# Fitting a minibinder to an Acidiferrobacter HEPN domain

This site on the HEPN domain-containing protein from Acidiferrobacter posed a problem of mixed chemistry. Its helices and loops placed leucines and aromatic rings among charges of both signs, so a binder had to cover greasy surface while accommodating polar neighbours.

All structures and outcomes here came from a prediction model and its scoring of the interface, with nothing measured in a lab.

Target sequence: MRWFNTARGDLDTARALLGLKRYAPACFHAQQAAEKAFKGLLVATGRLPKTHSIAQLLRELPEDPERHPRLVLAARLDKLYIATRYPDALPEGTDIAEAYDAKDAQEAIAVAEGTLALLQQWGGELGVPTS

Starting binder, 94 residues: EEEIELTEEQLAALDSNAPRLFKMSKAIKEEYKRRTGKELDDDFDDFDDDDDDDDDYDYEDYVFGWSLEDLIVMHKIFKFLLKRRKERRKAEQQ

The two are predicted to dock like this:
Amino acid sequence: MRWFNTARGDLDTARALLGLKRYAPACFHAQQAAEKAFKGLLVATGRLPKTHSIAQLLRELPEDPERHPRLVLAARLDKLYIATRYPDALPEGTDIAEAYDAKDAQEAIAVAEGTLALLQQWGGELGVPTS
Amino acid sequence: EEEIELTEEQLAALDSNAPRLFKMSKAIKEEYKRRTGKELDDDFDDFDDDDDDDDDYDYEDYVFGWSLEDLIVMHKIFKFLLKRRKERRKAEQQ
Repeated sequence: MRWFNTARGDLDTARALLGLKRYAPACFHAQQAAEKAFKGLLVATGRLPKTHSIAQLLRELPEDPERHPRLVLAARLDKLYIATRYPDALPEGTDIAEAYDAKDAQEAIAVAEGTLALLQQWGGELGVPTS
Repeated sequence: EEEIELTEEQLAALDSNAPRLFKMSKAIKEEYKRRTGKELDDDFDDFDDDDDDDDDYDYEDYVFGWSLEDLIVMHKIFKFLLKRRKERRKAEQQ
């Protein structure tokens, strides 16, 4: 299943961009990695939502009381996507480039990494090819 | 112009994901032109990615809020990766 492979590619890209001090692009690729990881699992359940919202993708997953709370953090990546796409949602006078720093990118990458690892393990239990 | 200095690990990560990055090239160039009235060099923009998966999102929506410096640096990365891939194709033909 190529969704997990492309998610890993976006995560690796985000790490490279963090090292190059491209924090907004790194955050974007971290969000993309998480979004694609969710889509990878959802395809195994016979669904392919067209949404970019990780919060919506999370609601489409099978119920799992142990995994669901760990995945809730991934929904926070939606605000990184929204703020980048809709700059007027930022406080007045804030440049989008000034709204994101290394800590934001590091946190987004850590959340995406945990999300991808969890969803790949879950996909393996459901019989989804994870490579 | 300045060379992009990448570690071997950074280069491997970016090059392995290059087809996805190339899909963003048009959006980066269009957004740069929208903000500055200037064009980034697009002579290397003929890479045709025939990937038929459902990844047909409009990437313009994603780069809209990036800083001007981010657009320039991401474009330089794209050109560097494309040049490397063209050089590999020439070596394989010889």

Each mutant was compared with the baseline, the best design up to that point. Residues belong to the binder unless marked as the target's.

## 1. Q10V and D70W

Q10 in helix 1 lay against target A16 and L20, while D70 in helix 3 formed a salt bridge with target R22 and touched target P25. Predicted binding was far weaker, and the model found no reliable pose. Trading a paired charge for a bulky ring was a plausible cause, though Q10V may have contributed.

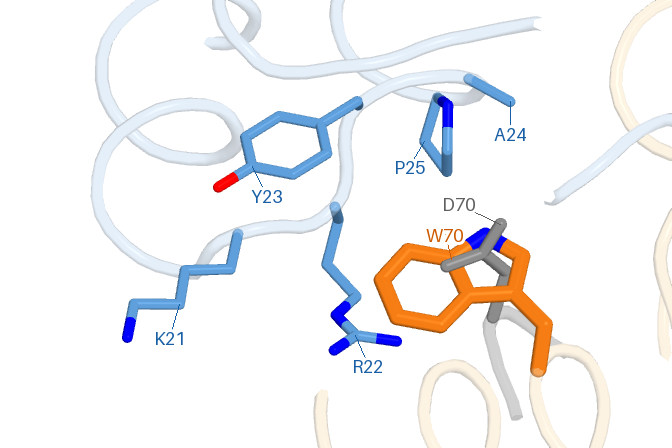
D70W overlaid on the baseline pose, with the old side chain gray, the new one orange and target residues, including R22 and P25, blue. Each close-up shows one of several predicted models, with close polar atoms joined by dashes; the description keeps to bonds found in a majority of the models.

## 2. E5K and L14A

Loop residue E5 grazed target L20, and L14 in helix 1 rested on target A16 and L17. This mutant was far inferior by the score and could not be placed with confidence. Alanine may have left that hydrophobic patch uncovered, but the charge reversal was not tested separately.

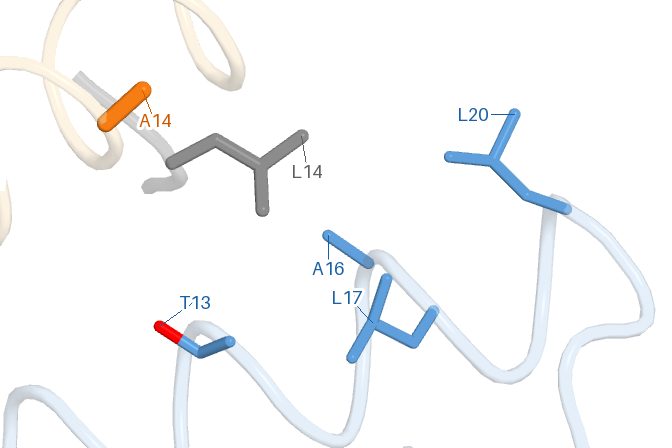
L14A overlaid on the baseline pose near target A16 and L17.

## 3. R20E, D53H and F64Q

R20 in helix 1 touched target T6 and sat near the positive target K36. Loop residue D53 had no stable contact, and F64 in helix 2 met target P87. Together the substitutions were predicted to boost binding, and this became the baseline.

E20 formed a salt bridge with target K36, despite lying near the negative target D10. Q64 brushed target L90 and I96, and L21 gained contact with target T13. Relieving the repulsion between positive charges probably helped, although no substitution was isolated.

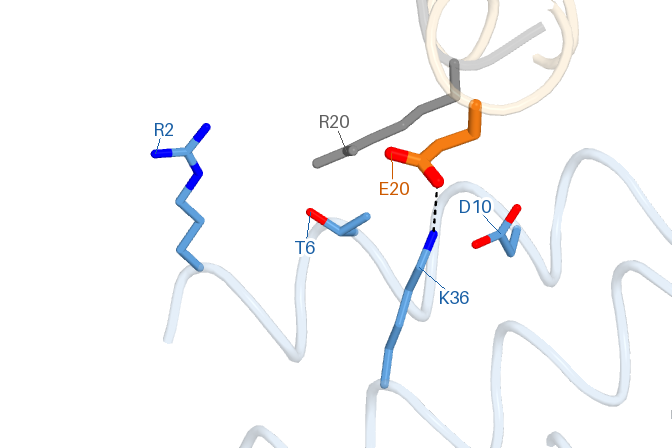
R20E among target T6, D10 and K36.

## 4. D55E and D56E

Of these loop residues, D55 had no lasting partner and D56 skimmed target H52. Predicted binding was essentially unchanged, so the baseline stood. E56 paired with target K50 and D61 with target R85, but such salt bridges may barely repay the cost of shedding water.

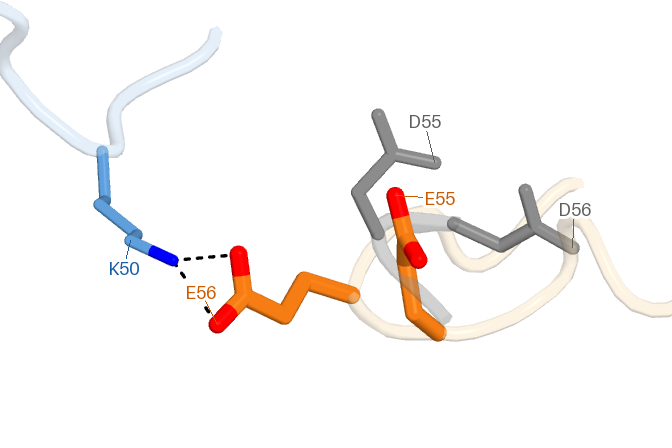
D56E and D55E with target K50, the old binder overlaid on the new pose.

## 5. D56T and D70G

D56 lightly touched target H52, while D70 engaged target R22 and P25. By the model, the mutant was far less likely to bind. No dependable pose emerged. Glycine removed the charge and may have loosened helix 3, and this second setback involving D70 suggested that the aspartate mattered.

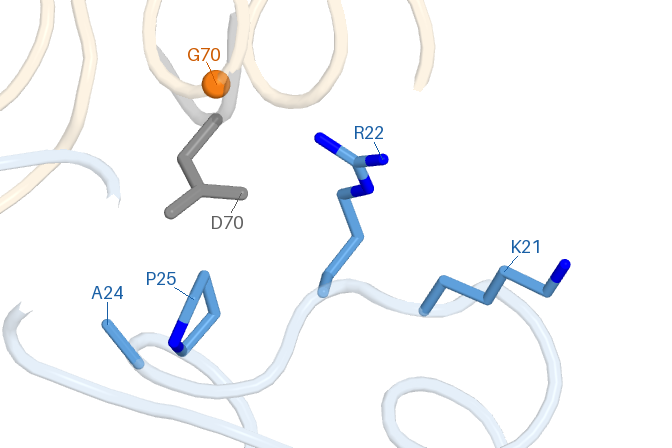
D70G overlaid on the baseline pose near target R22 and P25.

## 6. R35G and M74H

R35 in helix 1 had no stable contact, whereas M74 in helix 3 nestled against target L17 and P25. The pair was predicted to diminish binding greatly. H74 kept target L17 and hydrogen-bonded to target H29, but the pose shifted, and L6 and Q10 lost their packing. A polar ring may have suited this greasy spot poorly, or glycine may have weakened helix 1.

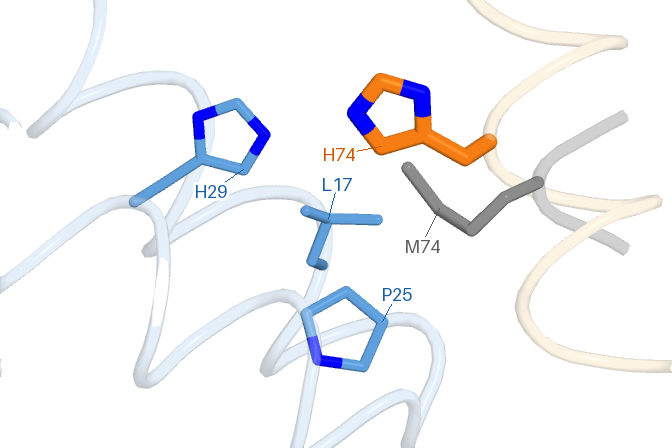
M74H beside target L17, P25 and H29.

## 7. E5D, R35K and D61T

E5 just reached target L20, and neither R35 nor D61 in helix 2 held a steady contact in the baseline. The score was about level, and nothing was carried forward. D5 still grazed target L20, and T61 met target R85. Two substitutions preserved charge, which perhaps limited the effect.

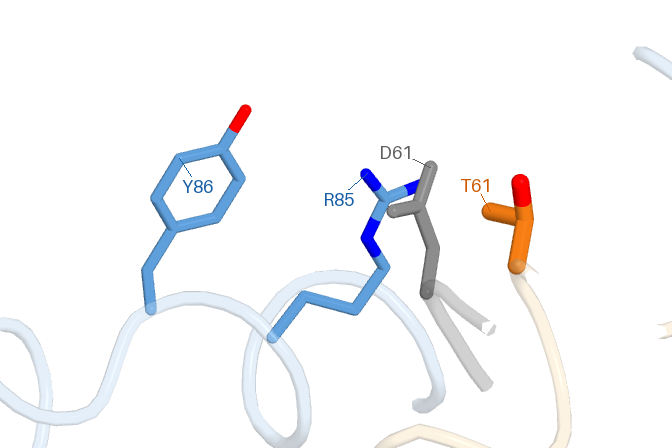
D61T near target R85 and Y86.

## 8. E20A and Q64K

E20 touched target T6 and bridged to target K36 near target D10, while Q64 brushed target L90 and I96. The model rated the mutant about as likely to bind, and the baseline stayed. A20 only grazed target D10, and K64 target I96. The salt bridge thus seemed dispensable, hinting that any benefit of R20E lay in removing arginine.

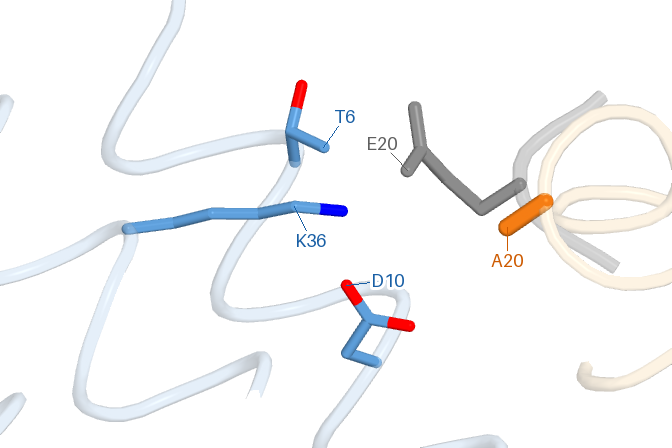
E20A with target T6, D10 and K36.

## 9. Y57F, D61N and Y62F

Loop residue Y57 hydrogen-bonded to target Q31 and E35 and leaned on target H52. D61 lacked a steady partner, and Y62 in helix 2 contacted target F28 and I82. Predicted binding hardly moved, leaving the baseline in place.

F57 lay against target F28, Q32 and H52, F62 met target F28 and Y81, and N61 made only glancing contacts. Ring packing may have compensated for the lost hydroxyls.

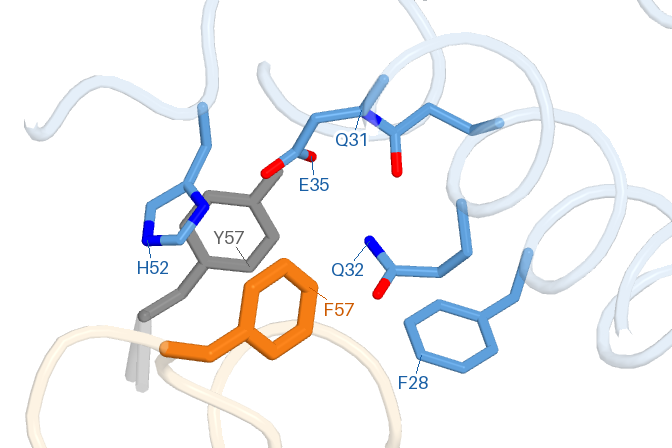
Y57F among target F28, Q31, Q32, E35 and H52.

## 10. D56Y and G65V

D56 skimmed target H52, and G65 in helix 2 scarcely reached target A24, I96 and Y100. This mutant was superior by the score and became the baseline.

V65 packed against target A83 and Y100, R34 gained contact with target E92, and Y56 still only grazed target H52. Valine plausibly filled space that glycine had left empty, though a contribution from Y56 could not be excluded.

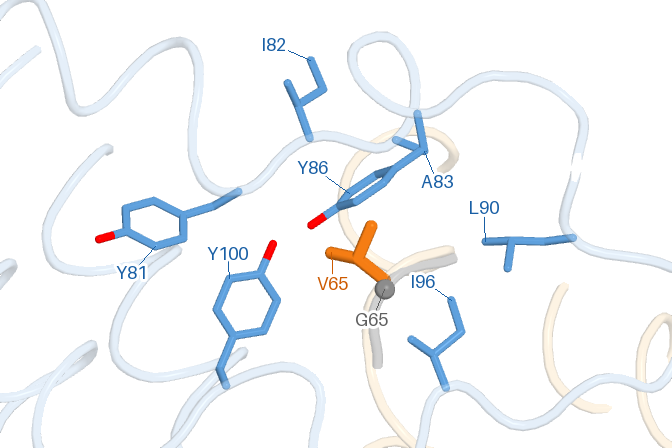
G65V near target A83, I96 and Y100.

## 11. L14M, K33R and Q64P

L14 sat on target A16 and L17, K33 in helix 1 had no stable contact, and Q64 now touched target A83. Predicted binding was weaker. M14 added target T13, while P64 lost its hold on the target and L21 left target H29. Proline may have distorted helix 2, or methionine may have fitted less well than leucine.

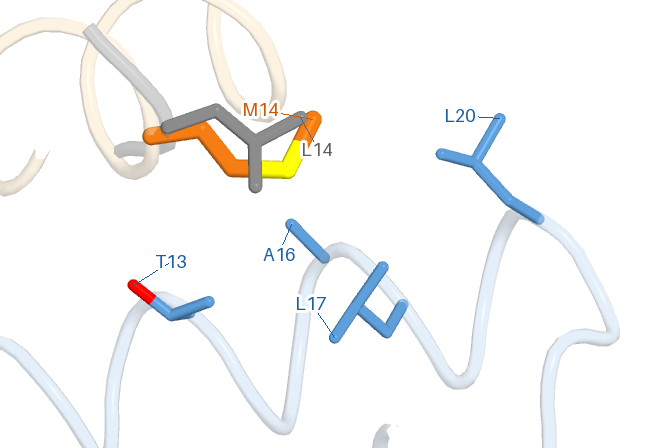
L14M beside target T13, A16 and L17.

## 12. L14M and Q64P

With K33 left alone, these substitutions again replaced the residues lying on target A16, L17 and A83. The mutant was inferior by the score, so the decline did not require K33R. M14 touched target T13 and A16 but lost target L17, and P64 had no steady partner. Either could have been responsible.

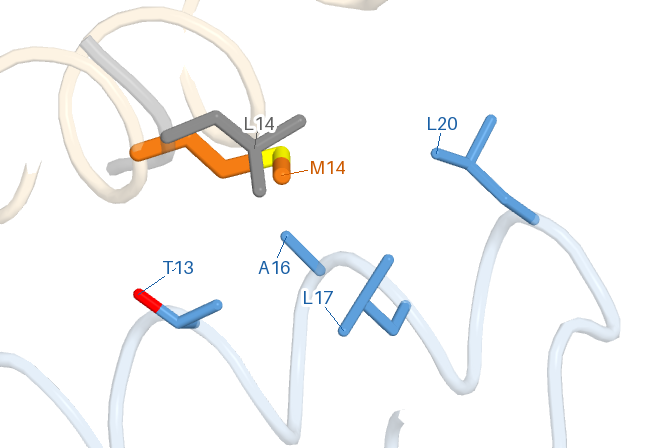
L14M with target T13, A16, L17 and L20.

## 13. L6T, E20D and M74F

Loop residue L6 covered target L20, E20 contacted target T6 and K36, and M74 lay against target L17 and P25. Binding became far less likely, by the model, and no trustworthy pose remained. Smaller, more polar threonine or rigid phenylalanine could have spoiled the packing, and the shorter acid at position 20 was also a suspect.

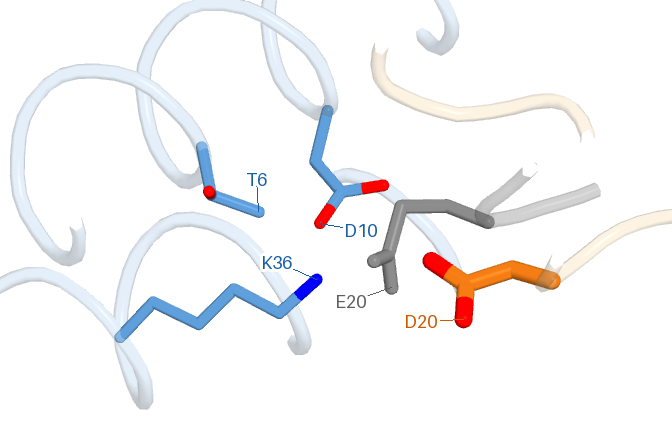
E20D overlaid on the baseline pose near target T6, D10 and K36.

## 14. Q10Y, L21Q and Y62L

Q10 touched target A16 and L20, L21 in helix 1 met target T13 and H29, and Y62 rested on target F28, Y81 and I82. The combination was predicted to diminish binding sharply. Without a confident placement, contacts could not explain why, though altering three packing residues at once was probably disruptive.

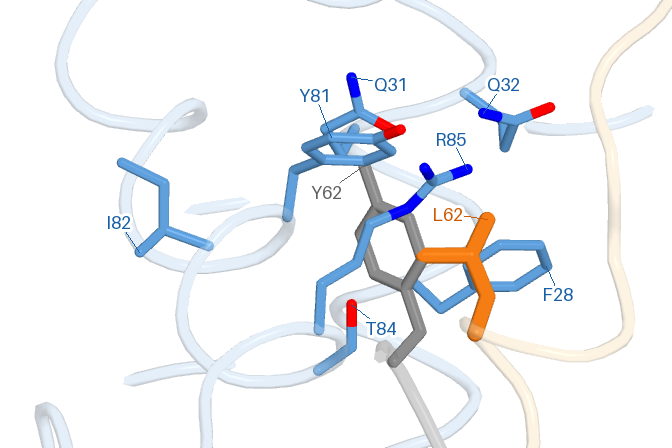
Y62L near target F28, Y81 and I82.

## 15. L14M and D52Y

L14 contacted target A16 and L17, while loop residue D52 had no regular partner. Predicted binding came out weaker. M14 added target T13, but L21 lost that contact and N17 lost its hydrogen bond to the backbone of target G9. Since Y52 made no steady contact, suspicion fell on methionine.

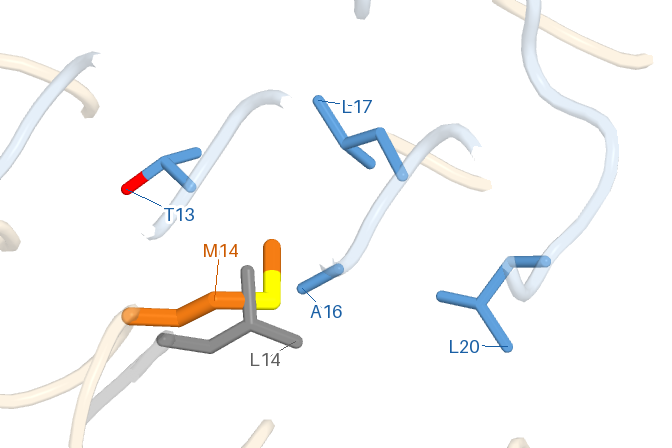
L14M against target T13, A16 and L17.

## 16. Y57D, Q64Y and S67V

Y57 had no stable contact in this baseline, Q64 touched target A83, and loop residue S67 skirted target D95 through E98. The score ranked this mutant inferior. D57 grazed target H52, Y64 met target P87, V67 disengaged, and L68 lost its backbone hydrogen bond to target D95. A poorer fit along that target loop was one possible cause.

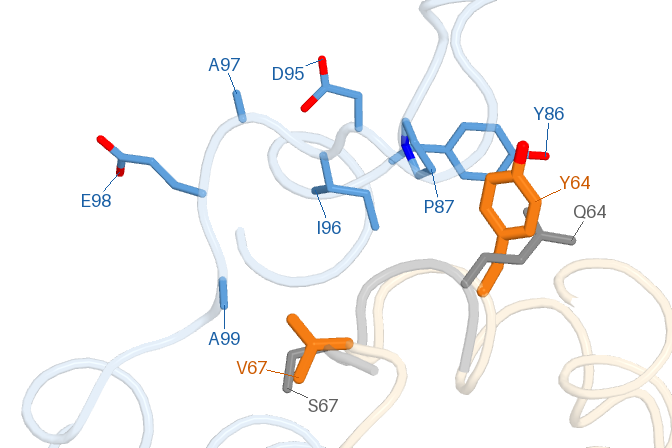
Q64Y and S67V near target P87 and D95 through A99.

## 17. Y62F, Q64Y and W66S

Y62 lay on target F28, Y81 and I82, Q64 on target A83, and loop residue W66 across target A24, P25 and F28. By the model, this mutant was less likely to bind. F62 contacted target P25 and F28, but Y64 and S66 made only faint contacts. Losing the broad tryptophan ring seemed a likely cost, although Q64Y had also appeared in the previous setback.

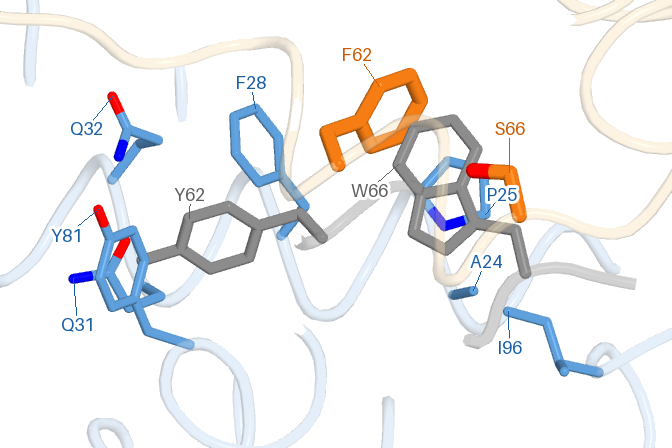
Y62F and W66S around target A24, P25, F28 and Y81.

## 18. L14M and K90E

L14 rested on target A16 and L17, and K90 in helix 3 had no lasting contact. These substitutions were predicted to diminish binding. M14 kept both partners, yet Q10, N17 and L21 each lost a contact, and E90 remained unengaged. Every mutant containing L14M had fared worse, suggesting that branched leucine seated helix 1 better, though L14M was never tested alone.

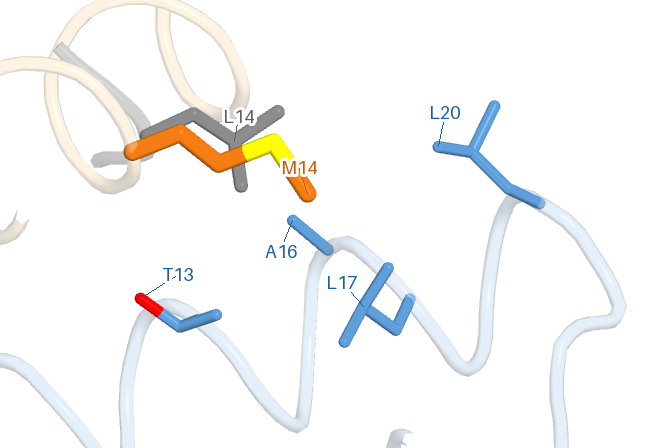
L14M alongside target A16, L17 and L20.

## What the target wanted

The best design was mutant 10, which carried R20E, D53H, D56Y, F64Q and G65V. Its predicted binding was stronger than the starting design's, and its interface was modelled with confidence.

Final sequence: EEEIELTEEQLAALDSNAPELFKMSKAIKEEYKRRTGKELDDDFDDFDDDDDHDDYYDYEDYVQVWSLEDLIVMHKIFKFLLKRRKERRKAEQQ

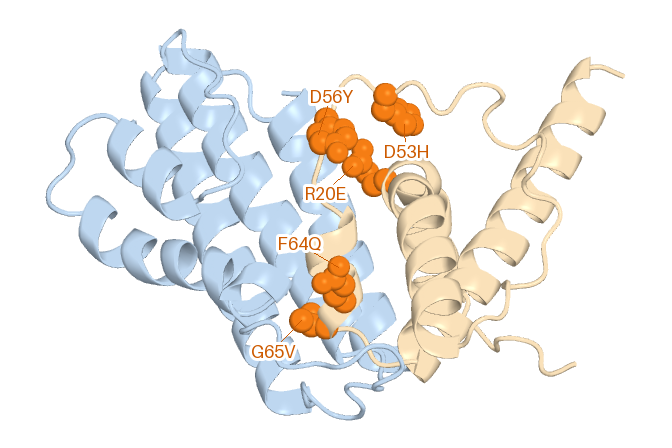
The final complex, with the target pale blue, the binder pale orange and side chains that differ from the start as orange spheres.

The predictions favored aliphatic side chains at L6, L14 and M74 over the patch formed by target A16, L17, L20 and P25, with Q10 and L21 packing nearby. They also favored aromatic rings at 62 and 66 around target F28, an acid at 70 facing target R22, and a compact hydrophobic residue at 65 against target A83 and Y100. Near target K36, position 20 accepted glutamate or alanine.

The changes to avoid, by the model, were a positive charge at 20, alanine or methionine at 14, rings at 74, proline or tyrosine at 64, and loss of D70 or W66. Extra salt bridges from positions 56 and 61 brought no predicted gain. Because every mutant combined substitutions, each of these preferences remained an inference.